Q: What chemical problem does a nanobody face on the DUF732 domain-containing protein from Nocardia?

A: The site mixes oily and charged side chains across helices and loops. A binder has to cover the oily ones without stranding any charge away from water or a partner. All structures and binding effects here are computed estimates that experiments would need to confirm.

Q: These are the sequences, each numbered sequentially rather than by an antibody scheme.

Target: MVSAPSATAVTVSRFISCVTTEAPGTTAHPENSGLGPASQTTCGEFRKLDIEGEKSLMDRILAENPGSKFDGSPNVALGTAKLVCLSKSEADKPVAVAIGMVTE

Starting nanobody: QVQLVESGGGLVQAGDSLTLSCAASGRWPDDNTNGWFRQHPGKEREFVASIFGDDNDTYYADSVKGRFTISRDDVKNMVYLQMNSLKPEDTAVYYCAALFEEETGGKPKYKVYWGQGTQVTVSS

The two are predicted to dock like this:
């Protein structure tokens, strides 16, 4: 059985492949409790994305948190995130926490 | 060309209520996001409340939840922040903000507009 690194190609720490069996997502922030990999993305990281990246990230965050108050409303979630993440004091908070989609 | 003007700030005592207003001029899109922020002396601006979508869904910072209510009147192009049970810790300059989709050269782009701010001072 071929154990191709199919699910791990996007991790920031590419050479943690030996431990990638449980490491989903592109940016891992272990200090951000039990949030899914996209939901761990901080406001500071979010602000660096272009429009397409912002939309893609928000879609993944919504998929990780079904039934949230933003469920079915990706443009509203995106607009709120862009507004909330303008505050530098939110830079270290996950976007999902900062906009109130999830609690820590 | 959108301008936001806050009003309604002032000096009040702890436990009082105050209503802030934000008047928007110019053309409003049908689907927009409005919010309120505040800045305590010597600190960065922080989020207070937002209202979005046709359903007027709201979200609040934990520190104001249950005491503050954001609302808006799309006919009058007004956004409001009702502040009840005010505390000295609520003392800050309050800013309204609007997230506005703008088409430039056929590409939609979000732009954020800020008001000049209105001072709220809560004495104990």
């Amino acid at each position: 059985m071929v154990s191709a690194p199919s699910a791990t190609a996007v991790t920031v720490s590419r050479f943690i492949s030996c431990v990638t069996t449980e490491a989903p997502g592109t940016t891992a922030h272990p200090e951000n409790s039990g949030l899914g990999p996209a939901s761990q993305t901080t406001c500071g990281e979010f602000r660096k994305l272009d429009i397409e990246g912002e939309k893609s990230l928000m879609d993944r965050i919504l998929a990780e948190n079904p039934g949230s108050k933003f469920d079915g409303s990706p443009n509203v979630a995106l607009g709120t995130a862009k507004l909330v993440c303008l505050s530098k004091s939110e830079a270290d908070k996950p976007v999902a926490v900062a906009i109130g989609m999830v609690t820590e | 060309q959108v301008q936001l003007v806050e009003s309604g700030g002032g000096l009040v005592q702890a436990g009082d209520s105050l209503t802030l207003s934000c008047a928007a001029s110019g053309r409003w899109p049908d689907d927009n996001t409005n919010g309120w922020f505040r800045q305590h002396p010597g600190k960065e601006r922080e989020f207070v409340a937002s209202i979005f979508g046709d359903d007027n869904d709201t979200y609040y910072a934990d520190s104001v939840k249950g005491r503050f209510t954001i609302s808006r009147d799309d006919v009058k192009n007004m956004v409001y922040l009702q502040m009840n049970s005010l505390k000295p810790e609520d003392t800050a300059v309050y800013y309204c903000a609007a997230l506005f989709e703008e088409e430039t050269g056929g590409k939609p782009k979000y732009k954020v507009y800020w008001g000049q701010g209105t001072q709220v001072t809560v004495s104990s």

Every swap is in the binder, and each trial is compared with the parent sequence, the best design so far. The starting design has no reliable pose. Is N32→Y, in CDR1, a gain, a loss or no change?

A: No real change is predicted. The pose stays uncertain, so there are no contacts to interpret, and the parent sequence stays.

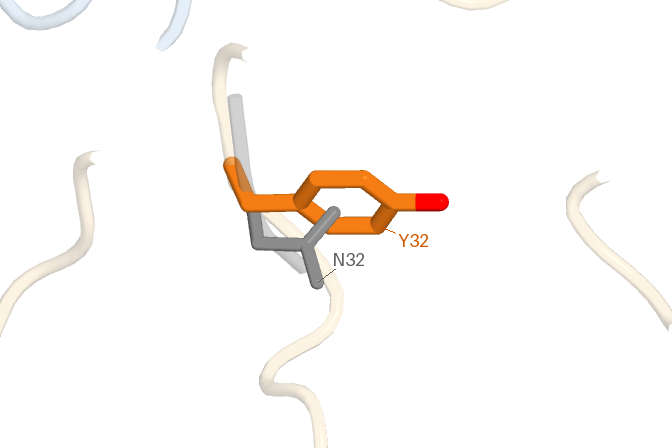
N32→Y, with no target residue near enough to draw; close-ups show old side chains in gray, new ones in orange and target residues in blue. These views use one predicted model apiece and draw its polar contacts as dashes; the description keeps to bonds found in a majority of the models.

Q: Still without a pose to go on, do P108→R, K109→W and V112→D in CDR3 make a weaker binder?

A: Not weaker; far stronger in the prediction, and all three enter the parent sequence. A pose emerges in which R108 lies against target I51, hydrogen-bonds to it backbone to backbone and forms a salt bridge with target E52, though it sits near the like charge of target K55. W109 rests on target L49 and D50, while D112 pairs with target R47 and touches L86. Charge pairing and a broad aromatic ring plausibly anchor the loop, but no swap can be credited alone.

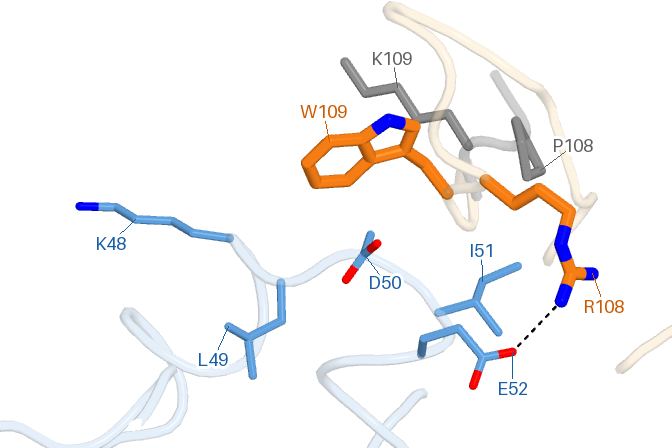
P108→R and K109→W beside target L49, D50, I51 and E52.

Q: Binder L99, in CDR3, lies against target K82 and L83. Should I expect L99→D to boost binding?

A: No, expect a steep decline. The model no longer settles on a pose, and the swap is dropped. Leucine probably suits target L83 and the hydrocarbon stem of K82, whereas aspartate brings a charge that is costly to bury.

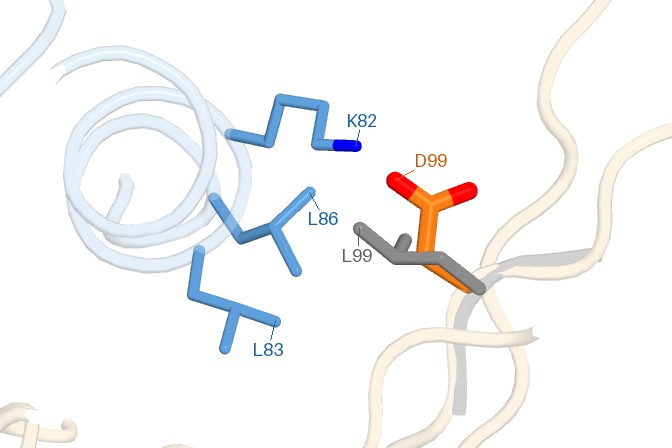
L99→D near target K82, L83 and L86.

Q: Binder N32 has no steady contact, F52 in CDR2 touches target V76 and G79, and Y110 in CDR3 touches target I51 and hydrogen-bonds to K82. Do N32→Y, F52→I and Y110→S push affinity up or down?

A: Up, by the prediction, and all three are kept. I52 retains both contacts and adds target T80. S110 hydrogen-bonds to target E54 as well as K82, while Y32 finds no steady partner. Binder S50 eases off target L83, and R108 is no longer close to target K55. The smaller side chains may fit the helical surface better, though their contributions cannot be separated.

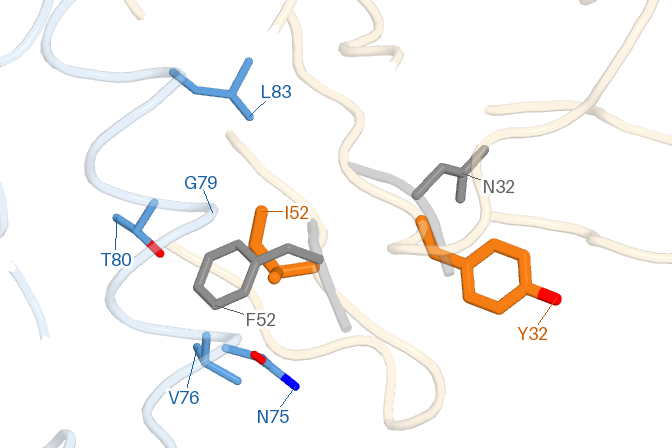
F52→I and N32→Y, with target V76, G79, T80 and L83.

Q: Binder L99 covers target K82 and L83, R108 engages I51 and E52, and S110 bonds to E54 and K82. Do L99→I, R108→Q and S110→E weaken or strengthen the grip?

A: They weaken the modelled grip greatly and are discarded. I99 adds target L86, and Q108 keeps the backbone bond but loses the salt bridge. E110 pairs with target K82 yet sits close to the negative E54. That repulsion may contribute, since a hydroxyl can bond to both neighbors while a carboxylate suits only one.

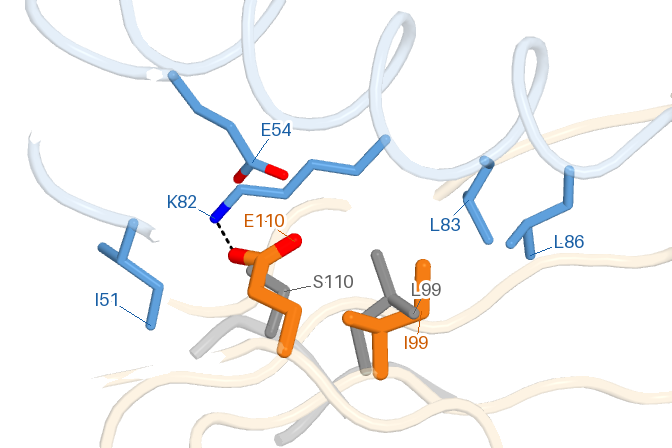
S110→E and L99→I among target E54, K82, L83 and L86.

Q: In CDR2, S50 grazes target T80 and L83, and Y59 rests on T80 and I99. In CDR3, E101 touches target I51. Gain, loss or no change from S50→T, Y59→I and E101→R?

A: A large predicted loss, with no dependable pose, so none is kept. Added bulk, a missing ring and a reversed charge are all possible causes.

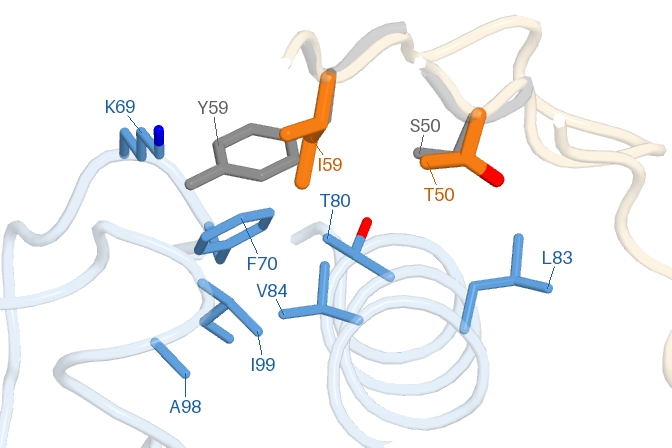
Y59→I and S50→T near target T80, L83, V84 and I99.

Q: With binder Y59 on target T80 and I99, E101 on I51, and W109 on L49 and D50, do Y59→L, E101→V and W109→E make a weaker binder?

A: Yes, much weaker as modelled, and they are rejected. L59 keeps only target I99, V101 meets target L78, and E109 just brushes target I51. The pose shifts: binder E44 gains a salt bridge to target K88, among other new contacts, but framework F37 and F47 lose their hold on target L86 and L83, respectively. The new contacts apparently cannot replace the aromatic packing.

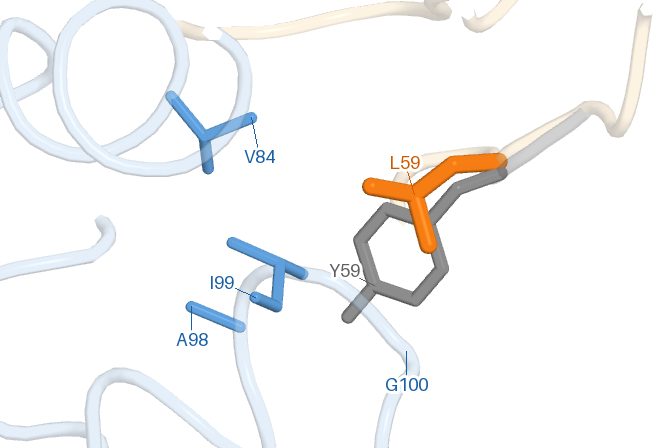
Y59→L beside target V84, A98, I99 and G100.

Q: Binder S50 skims target T80 and L83, L99 meets K82 and L83, and W109 covers L49 and D50. Should I expect a boost from S50→T, L99→Q and W109→M?

A: No, expect a sharp decline; the parent sequence stands. T50 does settle against target L83, but Q99 leaves it, touching K82 and bonding to its backbone. M109 keeps only target D50. Giving up two contacts with leucines may outweigh what is gained.

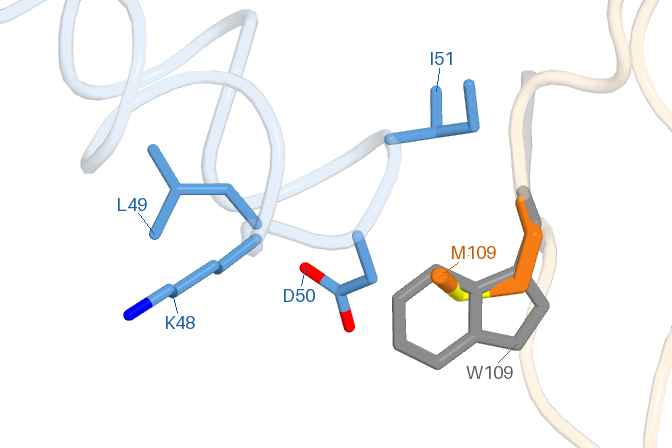
W109→M beside target L49, D50 and I51.

Q: Binder L99 sits on target K82 and L83, E101 on I51, and R108 on I51 and E52. Do L99→Y, E101→D and R108→G move affinity up or down?

A: Far down in the prediction, leaving no trustworthy pose, and none carries forward. Tyrosine may be too large, aspartate too short or glycine too flexible; this trial cannot say which.

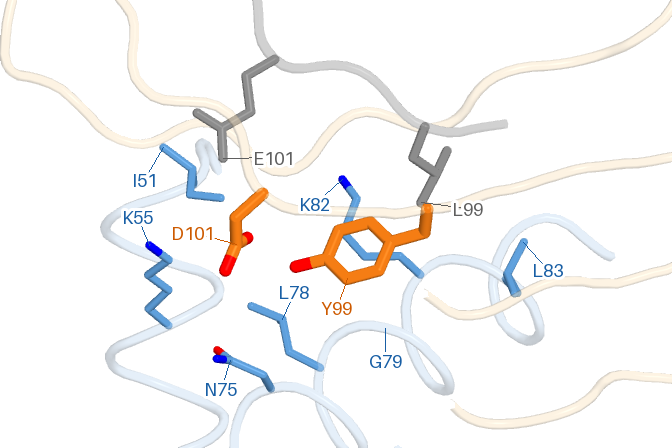
L99→Y and E101→D near target I51, K82 and L83.

Q: G35 in CDR1 grazes target L83, binder Y59 contacts T80 and I99, and binder L99 contacts K82 and L83. Do G35→D, Y59→P and L99→V weaken or strengthen the grip?

A: They are predicted to weaken it severely and are set aside. D35 presses a charge against oily target L83, P59 hardly reaches target T80, and V99 loses target K82. Any of these could be costly.

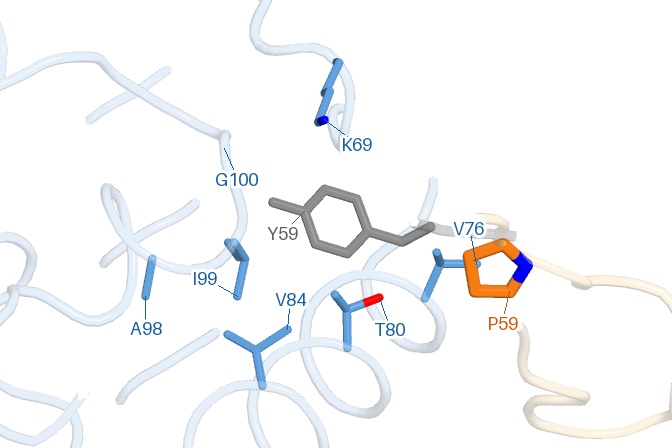
Y59→P near target T80, V84, A98 and I99.

Q: D31 in CDR1 has no lasting contact with the target. Gain, loss or no change from D31→Y?

A: Essentially no computed change, so the parent sequence stays. Y31 finds no steady partner either, and a ring presumably adds little with nothing to rest on.

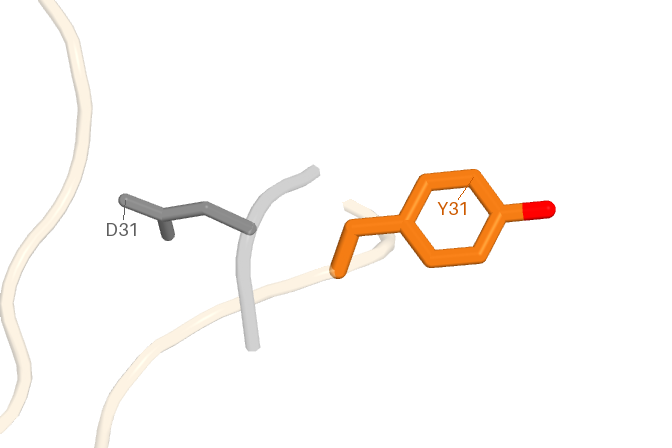
D31→Y, with no target residue within drawing range.

Q: T33 in CDR1 lies against target L83. Does T33→A make a weaker binder?

A: Not weaker; it is predicted to be stronger, and it joins the parent sequence. A33 only brushes target L83, and binder I52 loses target V76, so the contacts do not explain the gain. Removing a hydroxyl or some crowding beside the leucine might help.

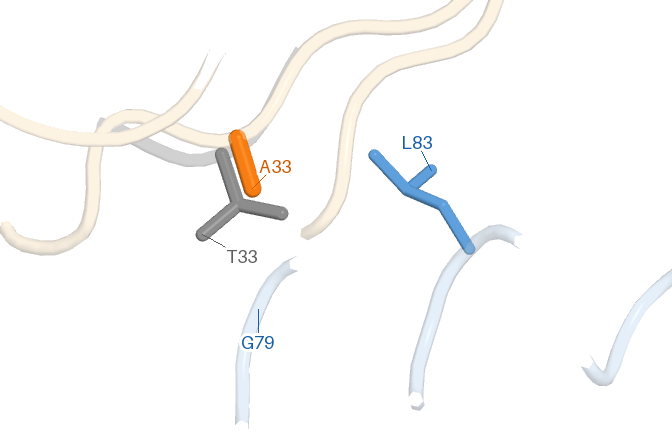
T33→A next to target G79 and L83.

Q: In CDR3, A97 has no steady contact, L99 touches target K82 and L83, and K107 touches target D50. Should I expect A97→V, L99→D and K107→E to boost binding?

A: No, expect a decline, and they are not kept. D99 holds only target K82, and E107 loses its contact. V97 and binder A33 now lie against target L83, and binder F37 reaches target S87. This extra packing may explain why a pose survives with aspartate at 99, but the background also differs from the earlier trial.

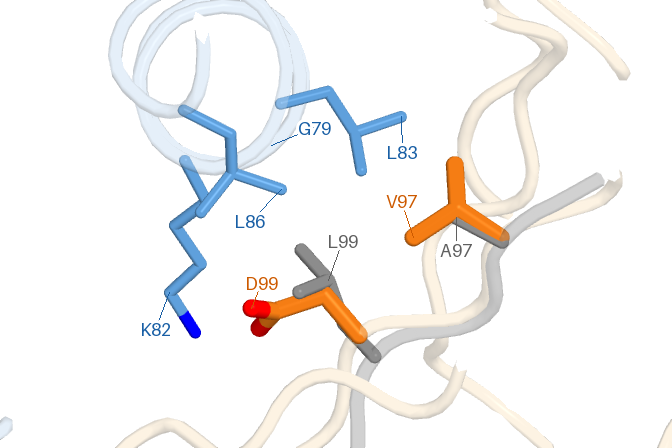
L99→D and A97→V near target K82, L83 and L86.

Q: Binder Y59 now spans target T80, V84 and I99 and hydrogen-bonds to the backbone of A98. Binder L99 meets target K82 and L83, while K111 in CDR3 has no steady partner. Up or down with Y59→T, L99→D and K111→T?

A: Predicted affinity falls a long way, the pose becomes uncertain, and the swaps are dropped. L99→D was damaging by itself, and losing the tyrosine could compound that.

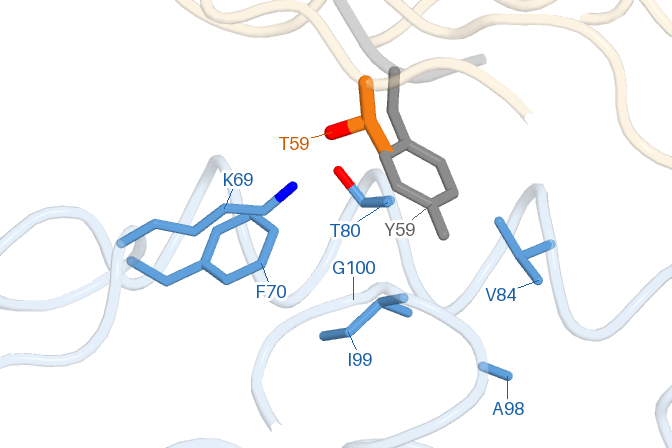
Y59→T near target T80, V84, A98 and I99.

Q: N34 in CDR1 makes glancing contact with target L83. Does N34→M weaken or strengthen the grip?

A: Neither; the modelled grip is essentially unchanged, and N34 stays. M34 also just skims target L83, so its oilier side chain seems to go unused. Binder Y59 gains a bond to the backbone of target G100, without evident benefit.

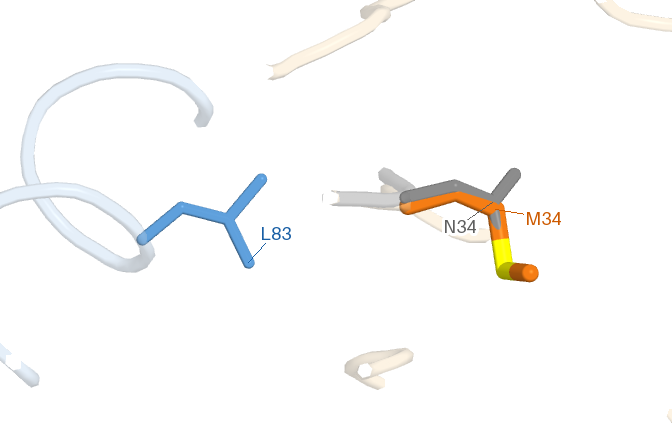
N34→M beside target L83.

Q: Binder S50 currently sits against target L83. Gain, loss or no change from S50→H?

A: A large computed loss, so serine stays. H50 touches target L83 and hydrogen-bonds to T80, but binder Y59 loses target V84 and its bond to A98, picking up F70 instead. The bulkier ring seems to disturb its neighbor, which suggests that space here is tight.

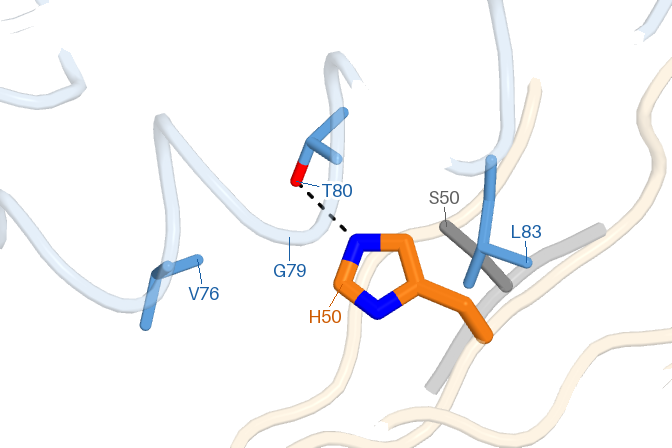
S50→H among target V76, G79, T80 and L83.

Q: Binder Y59 engages target T80, V84, A98 and I99. In CDR3, T104 has no steady contact and K107 touches target D50. Do Y59→T, T104→I and K107→E make a weaker binder?

A: Yes, weaker in the prediction, and they are left out. T59 keeps only target T80, I104 finds no partner, and E107 puts a negative charge near target D50. Lost packing and repulsion probably outweigh a new backbone hydrogen bond from binder R45 to target S87.

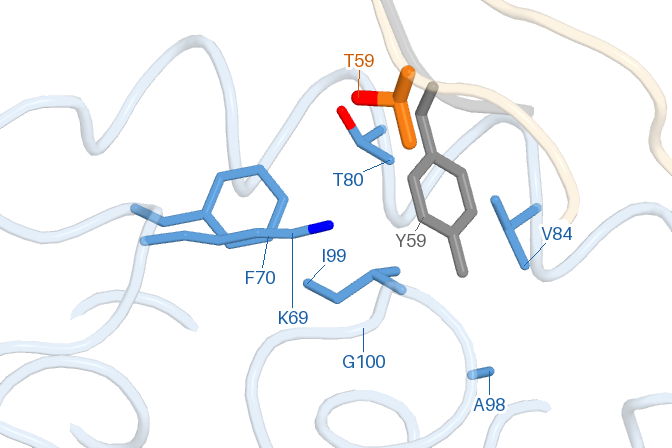
Y59→T with target T80, V84, A98 and I99.

Q: Binder E101 rests on target I51. Should I expect E101→A to boost binding?

A: No, expect a large decline, so glutamate stays. A101 scarcely reaches target I51, and binder S110 stops packing against target K82. Glutamate may supply both reach and support for the loop. Length alone may not suffice, since the variant with arginine also fared badly, albeit with other swaps.

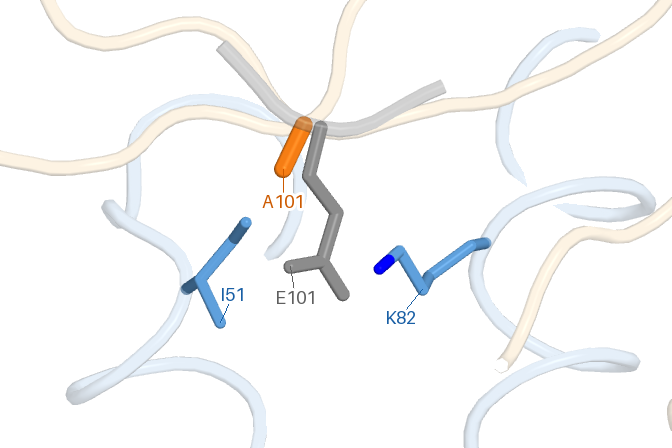
E101→A beside target I51 and K82.

Q: Which design comes out best overall?

A: The one carrying N32→Y, T33→A, F52→I, P108→R, K109→W, Y110→S and V112→D. Its interface is confidently modelled, and it is predicted to bind far better than the start.

Final nanobody: QVQLVESGGGLVQAGDSLTLSCAASGRWPDDYANGWFRQHPGKEREFVASIIGDDNDTYYADSVKGRFTISRDDVKNMVYLQMNSLKPEDTAVYYCAALFEEETGGKRWSKDYWGQGTQVTVSS

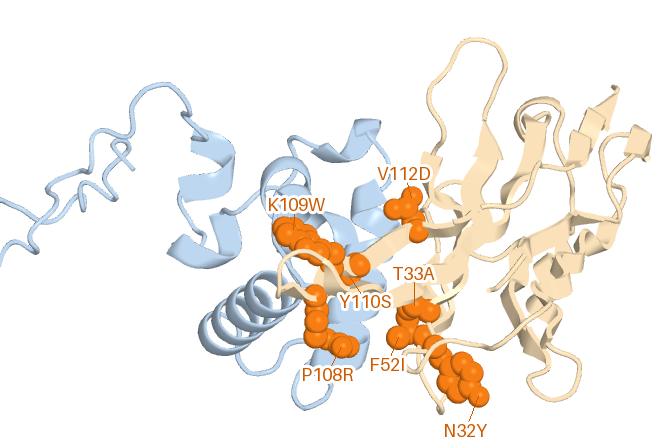
The final complex, with the target in pale blue, the binder in pale orange and side chains that differ from the start as orange spheres.

Q: What does this target want from a binder?

A: The predictions favor nonpolar cover for target L83, V84 and L86, shared among binder L99 and framework F37, F47 and W114. They favor small residues at binder 33 and 50, isoleucine at 52 against target G79 and T80, and tyrosine at 59, whose ring spans target T80, V84 and I99 while its hydroxyl can reach the A98 backbone.

Around target L49, D50 and I51, they favor binder E101, K107, R108 and W109, with the S110 hydroxyl between target E54 and K82. The backbone bond from R108 to target I51 persists, whereas the early salt bridges of R108 and D112 are absent from the final interface. Support for 59 and 107 to 110 comes only from combined swaps.

The clearest things to avoid are aspartate at binder 99, histidine's bulk at 50 and trimming 101 to alanine. Negative charges beside target D50 or E54 also look unfavorable, and larger side chains that find nothing to cover are predicted to add little.